# Reading a minibinder interface, mutation by mutation

The starting design is a helical minibinder of 66 residues, modelled against a bacteriophage T5 Orf172 DNA-binding domain-containing protein.

Target sequence: MTTIGYVYALENKSFPGYIKIGQTAHLSQRLKQFNDTGIPDSRPTLLLFALKITNFKRAERLLHIALADKRDSLSKEYFKASYNQVKSAFDLLLFNDPNAEFVKPNAYNAKVTGIDQPNVIRKIGQRPNRNFHYLSIPIGAKLQFKDDPKIEVTVLDGKNQVLCRCGNLHTLSRAAICCYDYRHNLSGEQSGRDRNGFAWFSYHHILLKDVKPVVNAEL

Starting binder: MSEREERWRRIRQVIRVVLAPFLASMNPEQLYELAREAFEDNPDYVEFVDSPEFLEFAREVIREAQ

All structures and outcomes here are computed predictions, and none has been checked by experiment.

The binder's first helix begins beside the target's Gly167 and Asn168, then lays Val14 and Val18 against target Leu156 and Phe95. In the following loop, binder Phe22 sits among target Ala66, Ser88, Ala89 and Leu92. The second helix crosses target Leu62, Ile65 and Ala66, and the binder's acidic Glu37, Glu40 and Asp41 gather around target Arg58.

## Candidate 1

Q: What happens when the binder takes Gln13Ile and Met26Arg?

A: It ranks higher, and both mutations are carried forward. In the first helix, Ile13 rests on target Leu169 as glutamine did. In the loop, Met26 lay against target Ala66, whereas Arg26 hydrogen-bonds to the backbone of target Ile65 and Ala66. Arginine suits exposed carbonyls near a helix end, though either mutation could explain the gain.

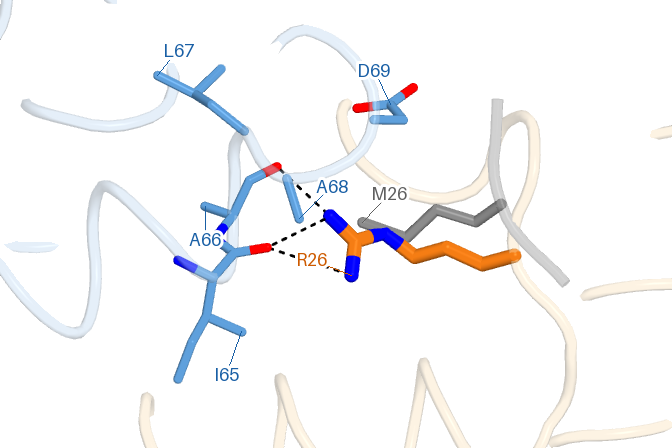
Met26Arg beside target Ile65 and Ala66, with the old side chain gray, the new one orange and target residues blue. Only one of the repeated predictions is pictured each time, with dashes for its possible hydrogen bonds; some don't hold up in repeat predictions, and the text doesn't count them.

## Candidate 2

Q: How do Phe22Leu and Leu34Val fare?

A: The modelled interaction gets much weaker. Leu22 keeps target Ser88 and Ala89 but loses Ala66 and Leu92, which the ring reached. Val34, in the second helix, still meets target Ile65 and Ala66, while binder Arg26 loses its bond to Ile65. Two smaller side chains probably leave this hydrophobic surface underfilled.

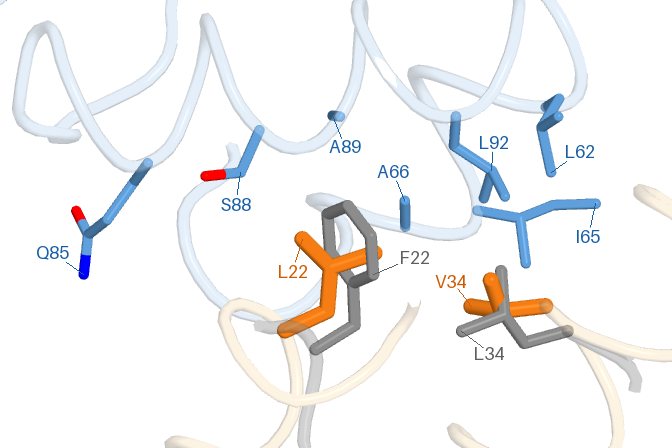
Phe22Leu and Leu34Val near target Ile65, Ala66, Ser88, Ala89 and Leu92.

## Candidate 3

Q: What about Phe22Tyr with Glu37Gln?

A: This candidate ranks far lower, and no reliable bound arrangement emerges. Tyrosine adds a hydroxyl to a ring in largely nonpolar surroundings. Glutamine removes the charge with which binder Glu37 formed salt bridges to target Arg58 and Arg61. Either could be costly, and the pair cannot tell us which.

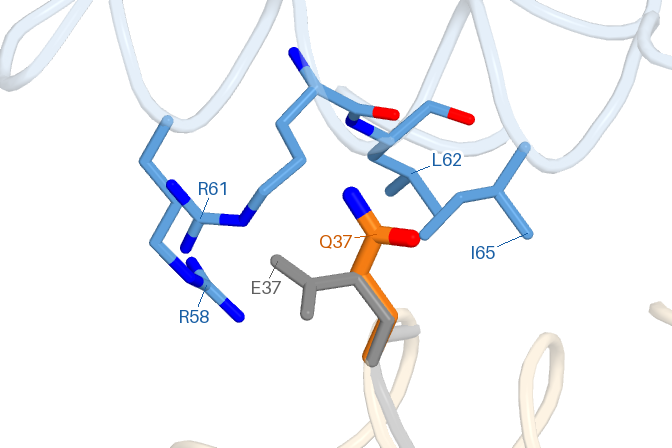
Glu37Gln, laid onto the earlier design's pose, with target Arg58 and Arg61.

## Candidate 4

Q: What follows from Arg9Gln, Arg10His and Val14Tyr in the first helix?

A: The combination is computed to be strongly unfavorable, leaving the binder's placement uncertain. Previously, binder Arg9 hydrogen-bonded to target Gly167 and Asn168, Arg10 lay against Gly167, and Val14 fitted against target Phe95 and Leu156. Shortening the arginines may cost reach, and tyrosine may crowd the valine's site.

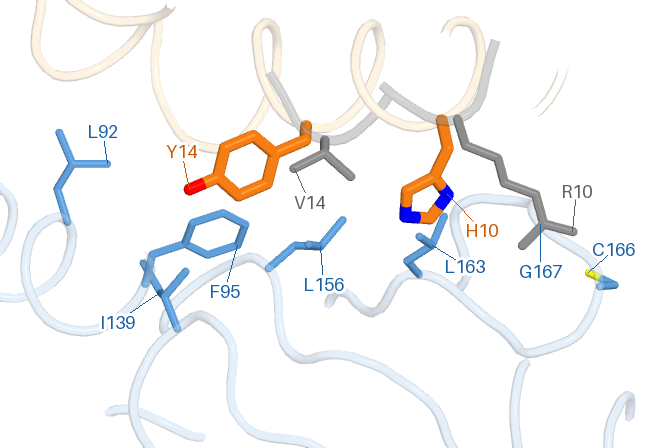
Val14Tyr and Arg10His, laid onto the earlier design's pose, near target Phe95, Leu156 and Gly167.

## Candidate 5

Q: Suppose we introduce two lysines, Arg10Lys and Glu40Lys?

A: The ranking hardly moves, so neither is kept. Binder Lys10 lies against target Gly167 as arginine did. In the loop after the second helix, Lys40 gives up a salt bridge with target Arg58 and puts positive charge near Arg58 and Arg61. That looks costly, so the flat result suggests this particular bridge contributes little.

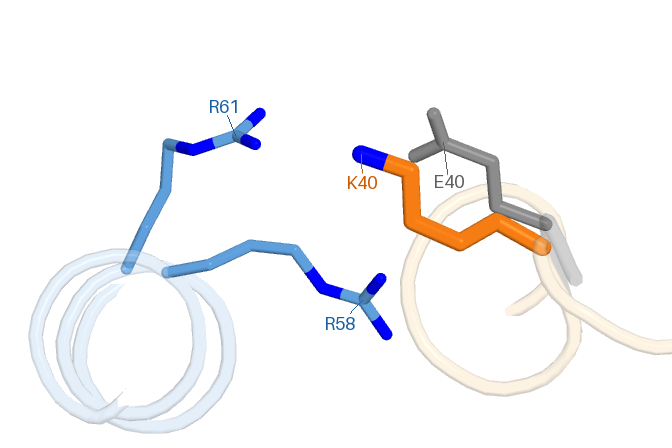
Glu40Lys next to target Arg58 and Arg61.

## Candidate 6

Q: What does Val18Met do on its own?

A: The modelled interaction gets stronger, making this the best design so far. Late in the first helix, Val18 touched target Phe95, Ile139 and Leu156. Methionine keeps Phe95 and Ile139, leaves Leu156, and reaches Leu92 and Gly140. Its longer, flexible chain probably fills this hydrophobic patch better. Binder Arg10 also shifts, bonding to the backbone of target Cys164 and Arg165.

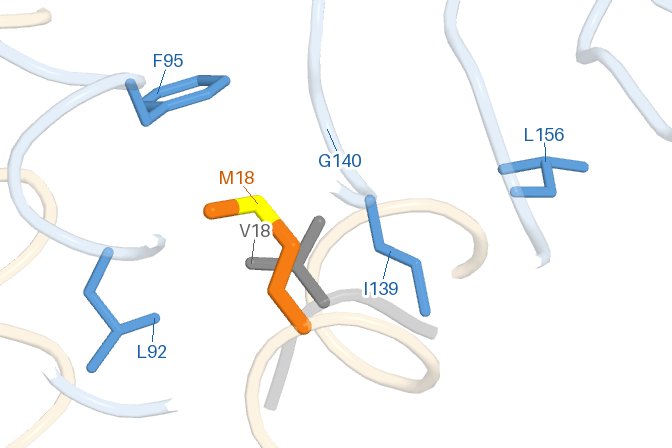
Val18Met among target Leu92, Phe95, Ile139, Gly140 and Leu156.

## Candidate 7

Q: Where do Ile15Leu, Glu40Ser and Glu53Ala leave us?

A: The design ranks higher, and all three are carried forward. Binder Ser40 replaces the salt bridge to target Arg58 with a hydrogen bond. Position 15, in the first helix, and position 53, in the fourth, make no consistent target contact before or after. Elsewhere, binder Arg9 regains target Asn168, and Val14 regains Phe95. The contacts do not single out a cause.

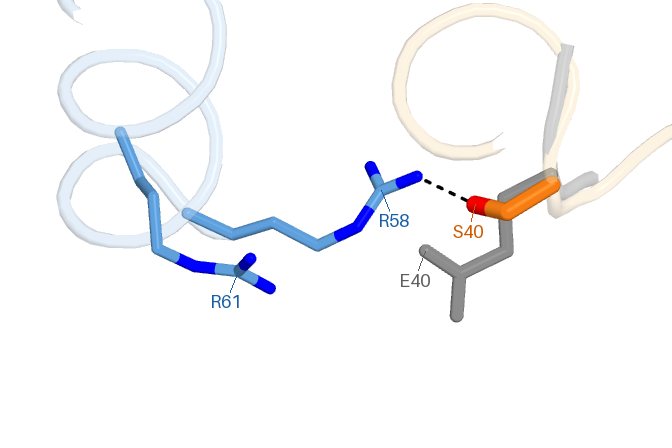
Glu40Ser beside target Arg58 and Arg61.

## Candidate 8

Q: What is the effect of Phe22Leu, Phe39Leu and Ser40Tyr?

A: Together they rank far lower. Binder Leu22 falls short of target Ala66. Phe39, ending the second helix, covered target Leu92, Phe95 and Asn96, but leucine retains only Phe95. Tyr40 leans on target Arg58 without serine's hydrogen bond. Phe22Leu has now appeared in two large declines, which casts suspicion on it without isolating it.

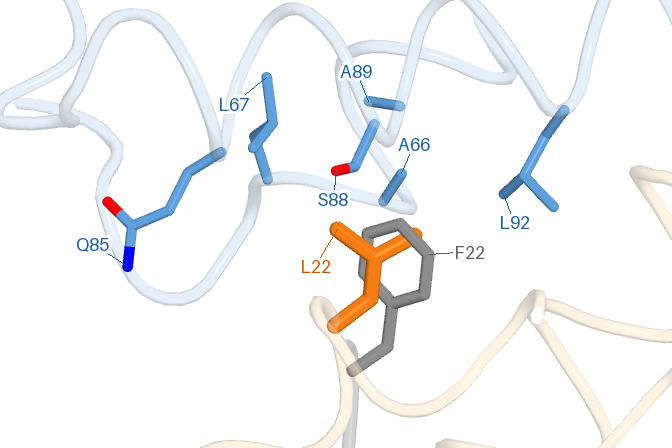
Phe22Leu with target Ala66, Ser88, Ala89 and Leu92.

## Candidate 9

Q: How does Arg10Ser compare with the best design so far?

A: It is computed to be unfavorable. Binder Arg10 bonded to the backbone of target Arg165 and lay against Gly167. Serine instead touches target Leu163 and bonds to the Gly167 backbone, while binder Arg9 loses its own bond there. Since lysine seemed tolerated, length or positive charge may be what matters at position 10.

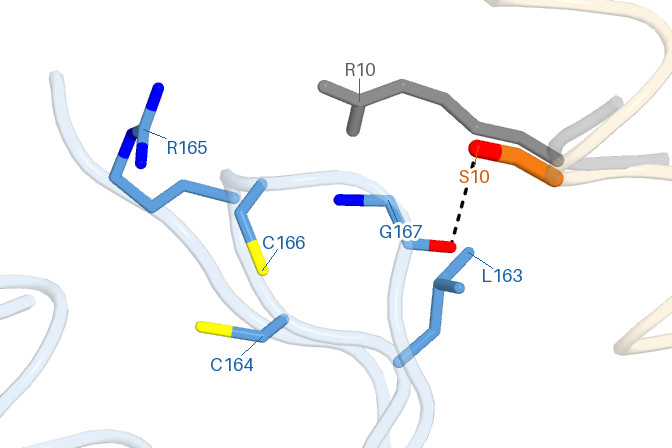
Arg10Ser beside target Leu163, Arg165 and Gly167.

## Candidate 10

Q: Does Glu6Asp make a difference?

A: The ranking is essentially unchanged, and the mutation is not kept. Early in the first helix, Glu6 only grazes target Cys166 and Gly167, and the shorter aspartate has no lasting contact. There was apparently little to lose.

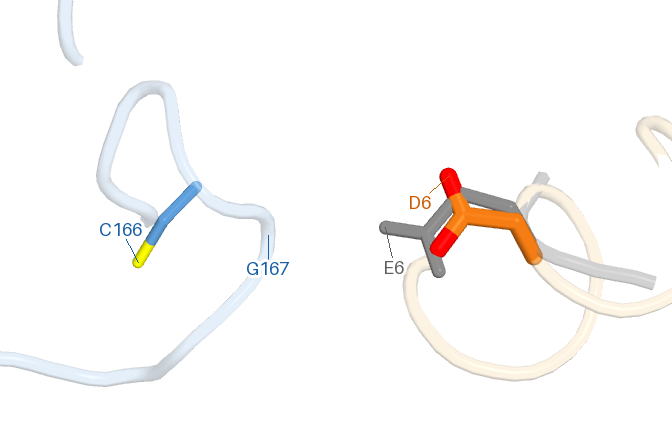
Glu6Asp near target Cys166 and Gly167.

## Candidate 11

Q: And Asp41Asn, which neutralizes a loop charge?

A: The modelled interaction stays about as strong, and Asp41 remains. Asparagine loses the salt bridge to target Arg58 and finds no other steady partner. A bridge from an exposed loop may be worth little because water competes for both charges.

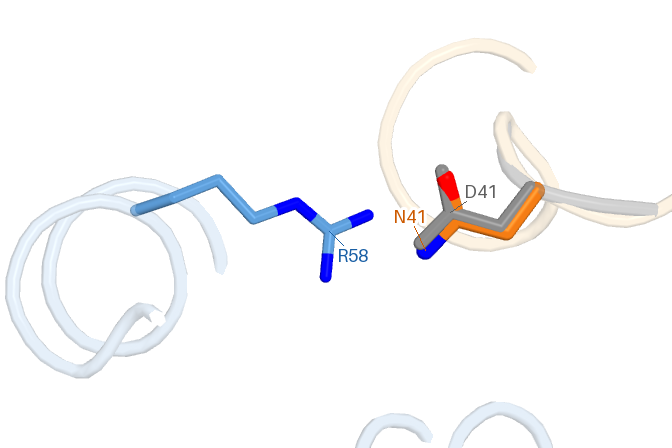
Asp41Asn beside target Arg58.

## Candidate 12

Q: What comes of Ile13Leu with Ser40Glu?

A: The candidate ranks lower. Binder Ile13 only brushed target Leu169 and its neighbors, whereas leucine settles against Leu169. Glu40 restores the salt bridge to target Arg58. Both look attractive, but binder Arg10 loses its bond to the target Arg165 backbone. That loss may contribute, though the contacts offer no clear explanation.

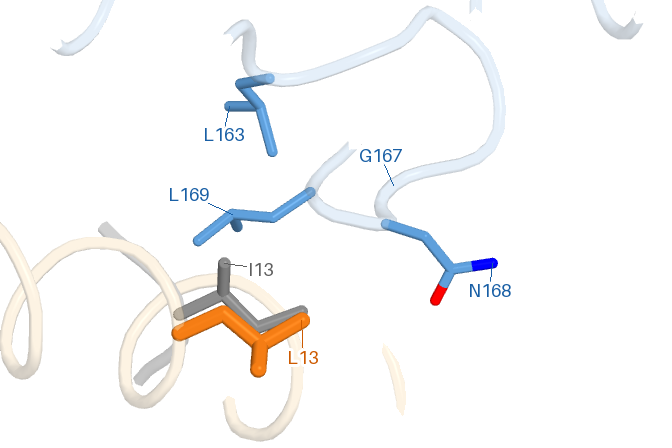
Ile13Leu near target Leu163, Gly167, Asn168 and Leu169.

## Candidate 13

Q: What does Ser25Thr change?

A: The ranking holds level, so serine stays. In the binder's loop, Ser25 scarcely meets target Asp69, while threonine both rests against it and hydrogen-bonds to it. A new bond at the rim may simply replace one to water.

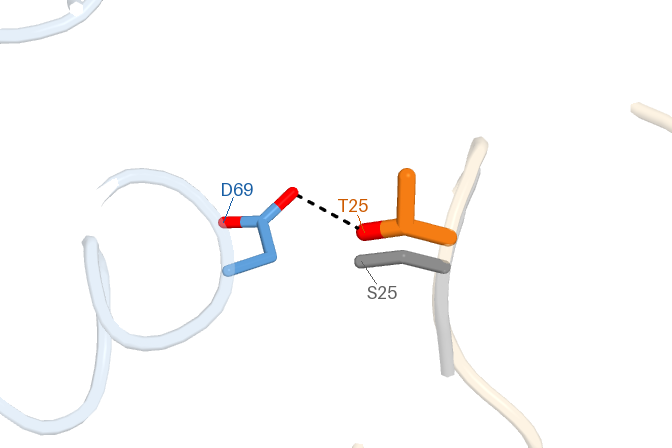
Ser25Thr next to target Asp69.

## Candidate 14

Q: How does the binder respond to Arg10Tyr, Val14Ile and Ser40Ile?

A: The modelled interaction gets weaker. Tyr10 keeps the bond to the target Arg165 backbone and adds one to Gly167, but lacks arginine's charge. Ile14 moves from target Phe95 and Leu156 to Thr154 and Leu163. Ile40 cannot offer serine's hydrogen bond to target Arg58, and binder Glu37 loses its backbone bond to that arginine. The new contacts apparently do not repay those displaced.

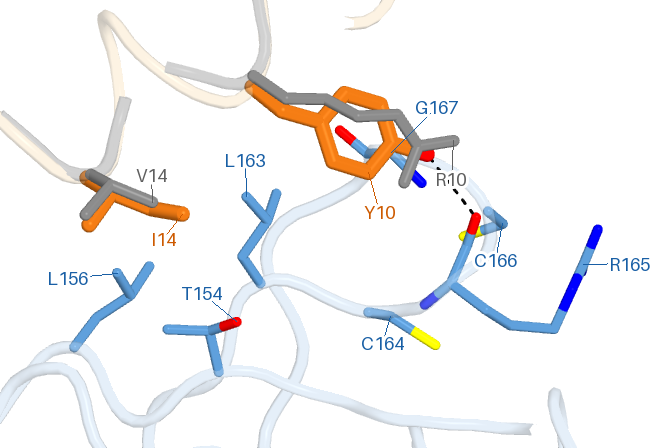
Arg10Tyr and Val14Ile near target Thr154, Leu156, Leu163, Arg165 and Gly167.

## Candidate 15

Q: What if we combine Arg9Lys, Arg26Tyr and Tyr45Phe?

A: The result ranks far lower, with no dependable bound structure. Binder Arg9 had bonded to target Cys166, Gly167 and Asn168, and Arg26 to the backbone of target Ile65 and Ala66. Neither lysine nor tyrosine reproduces arginine's spread of hydrogen-bond donors. Tyr45, in the third helix, only skimmed target Phe95, so the arginines are the likelier suspects.

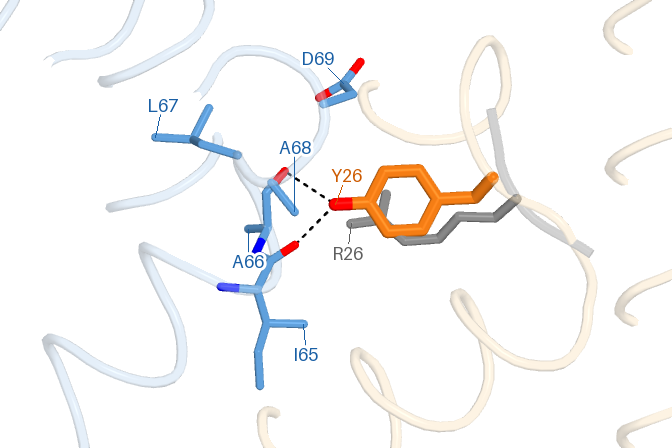
Arg26Tyr beside target Ile65 and Ala66.

## Candidate 16

Q: How do Arg10Tyr, Leu34Asn and Tyr45Gly turn out?

A: They are computed to be highly unfavorable, and the binder cannot be placed with confidence. Asn34 puts a polar amide where leucine covered target Ile65, Ala66 and Leu92, and Gly45 may destabilize the binder's third helix. Tyr10 replaces the arginine beside target Arg165, but it allowed a bound structure in candidate 14, which points toward the other mutations.

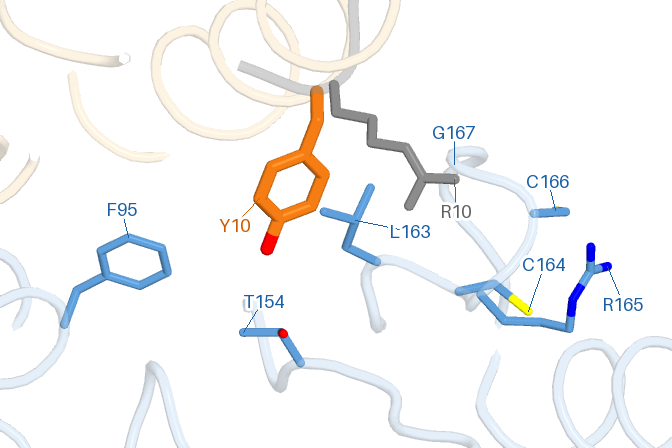
Arg10Tyr, laid onto the earlier design's pose, near target Leu163, Arg165 and Gly167.

## Candidate 17

Q: What happens with Glu37Gln alone?

A: It ranks far lower, and the prediction settles on no trustworthy complex. Binder Glu37 lay across target Leu62 and Ile65 while forming salt bridges with Arg58 and Arg61. Glutamine has nearly the same shape, so the missing charge is the probable cause. This mutation could also account for candidate 3, leaving Phe22Tyr unjudged.

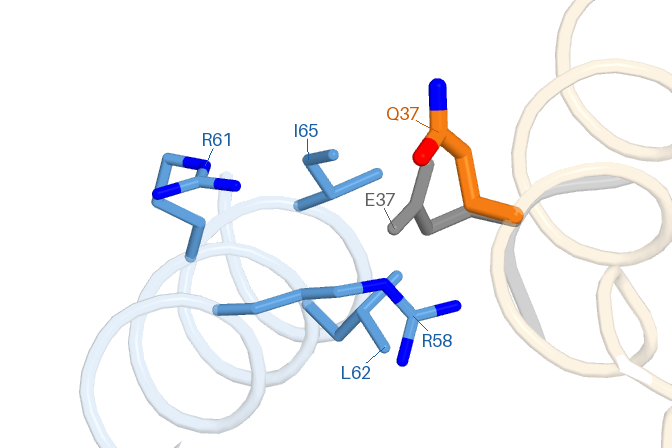
Glu37Gln among target Arg58, Arg61, Leu62 and Ile65.

## What the target wants

The best design overall is candidate 7, carrying Gln13Ile, Ile15Leu, Val18Met, Met26Arg, Glu40Ser and Glu53Ala. It ranks far higher than the start, and its interface is predicted with confidence.

Final binder: MSEREERWRRIRIVLRVMLAPFLASRNPEQLYELAREAFSDNPDYVEFVDSPAFLEFAREVIREAQ

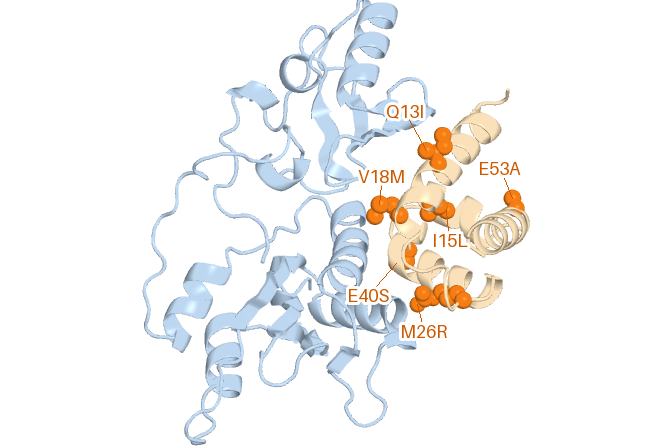
The final complex, with the target pale blue, the binder pale orange and side chains that differ from the start as orange spheres.

The clearest evidence comes from single mutations. The predictions favor a negative charge at binder position 37, facing target Arg58 and Arg61, and methionine over valine at 18, against target Leu92, Phe95 and Ile139. At binder position 10, they favor arginine over serine beside the target's loop around Arg165.

Evidence from combined mutations is less certain. It favors keeping the binder's Phe22, Leu34 and Phe39 on the hydrophobic surface around target Ala66, Leu92 and Phe95, with a compact Val14 against target Leu156. It also supports binder Arg9 and Arg26 as donors to the target backbone, and a small polar serine at 40.

The predictions argue against neutralizing binder Glu37, shrinking the large hydrophobic side chains or making them polar. The mutations tried at binder positions 6, 25 and 41 make little difference, so a contact at the rim is not, by itself, a reason to expect tighter binding.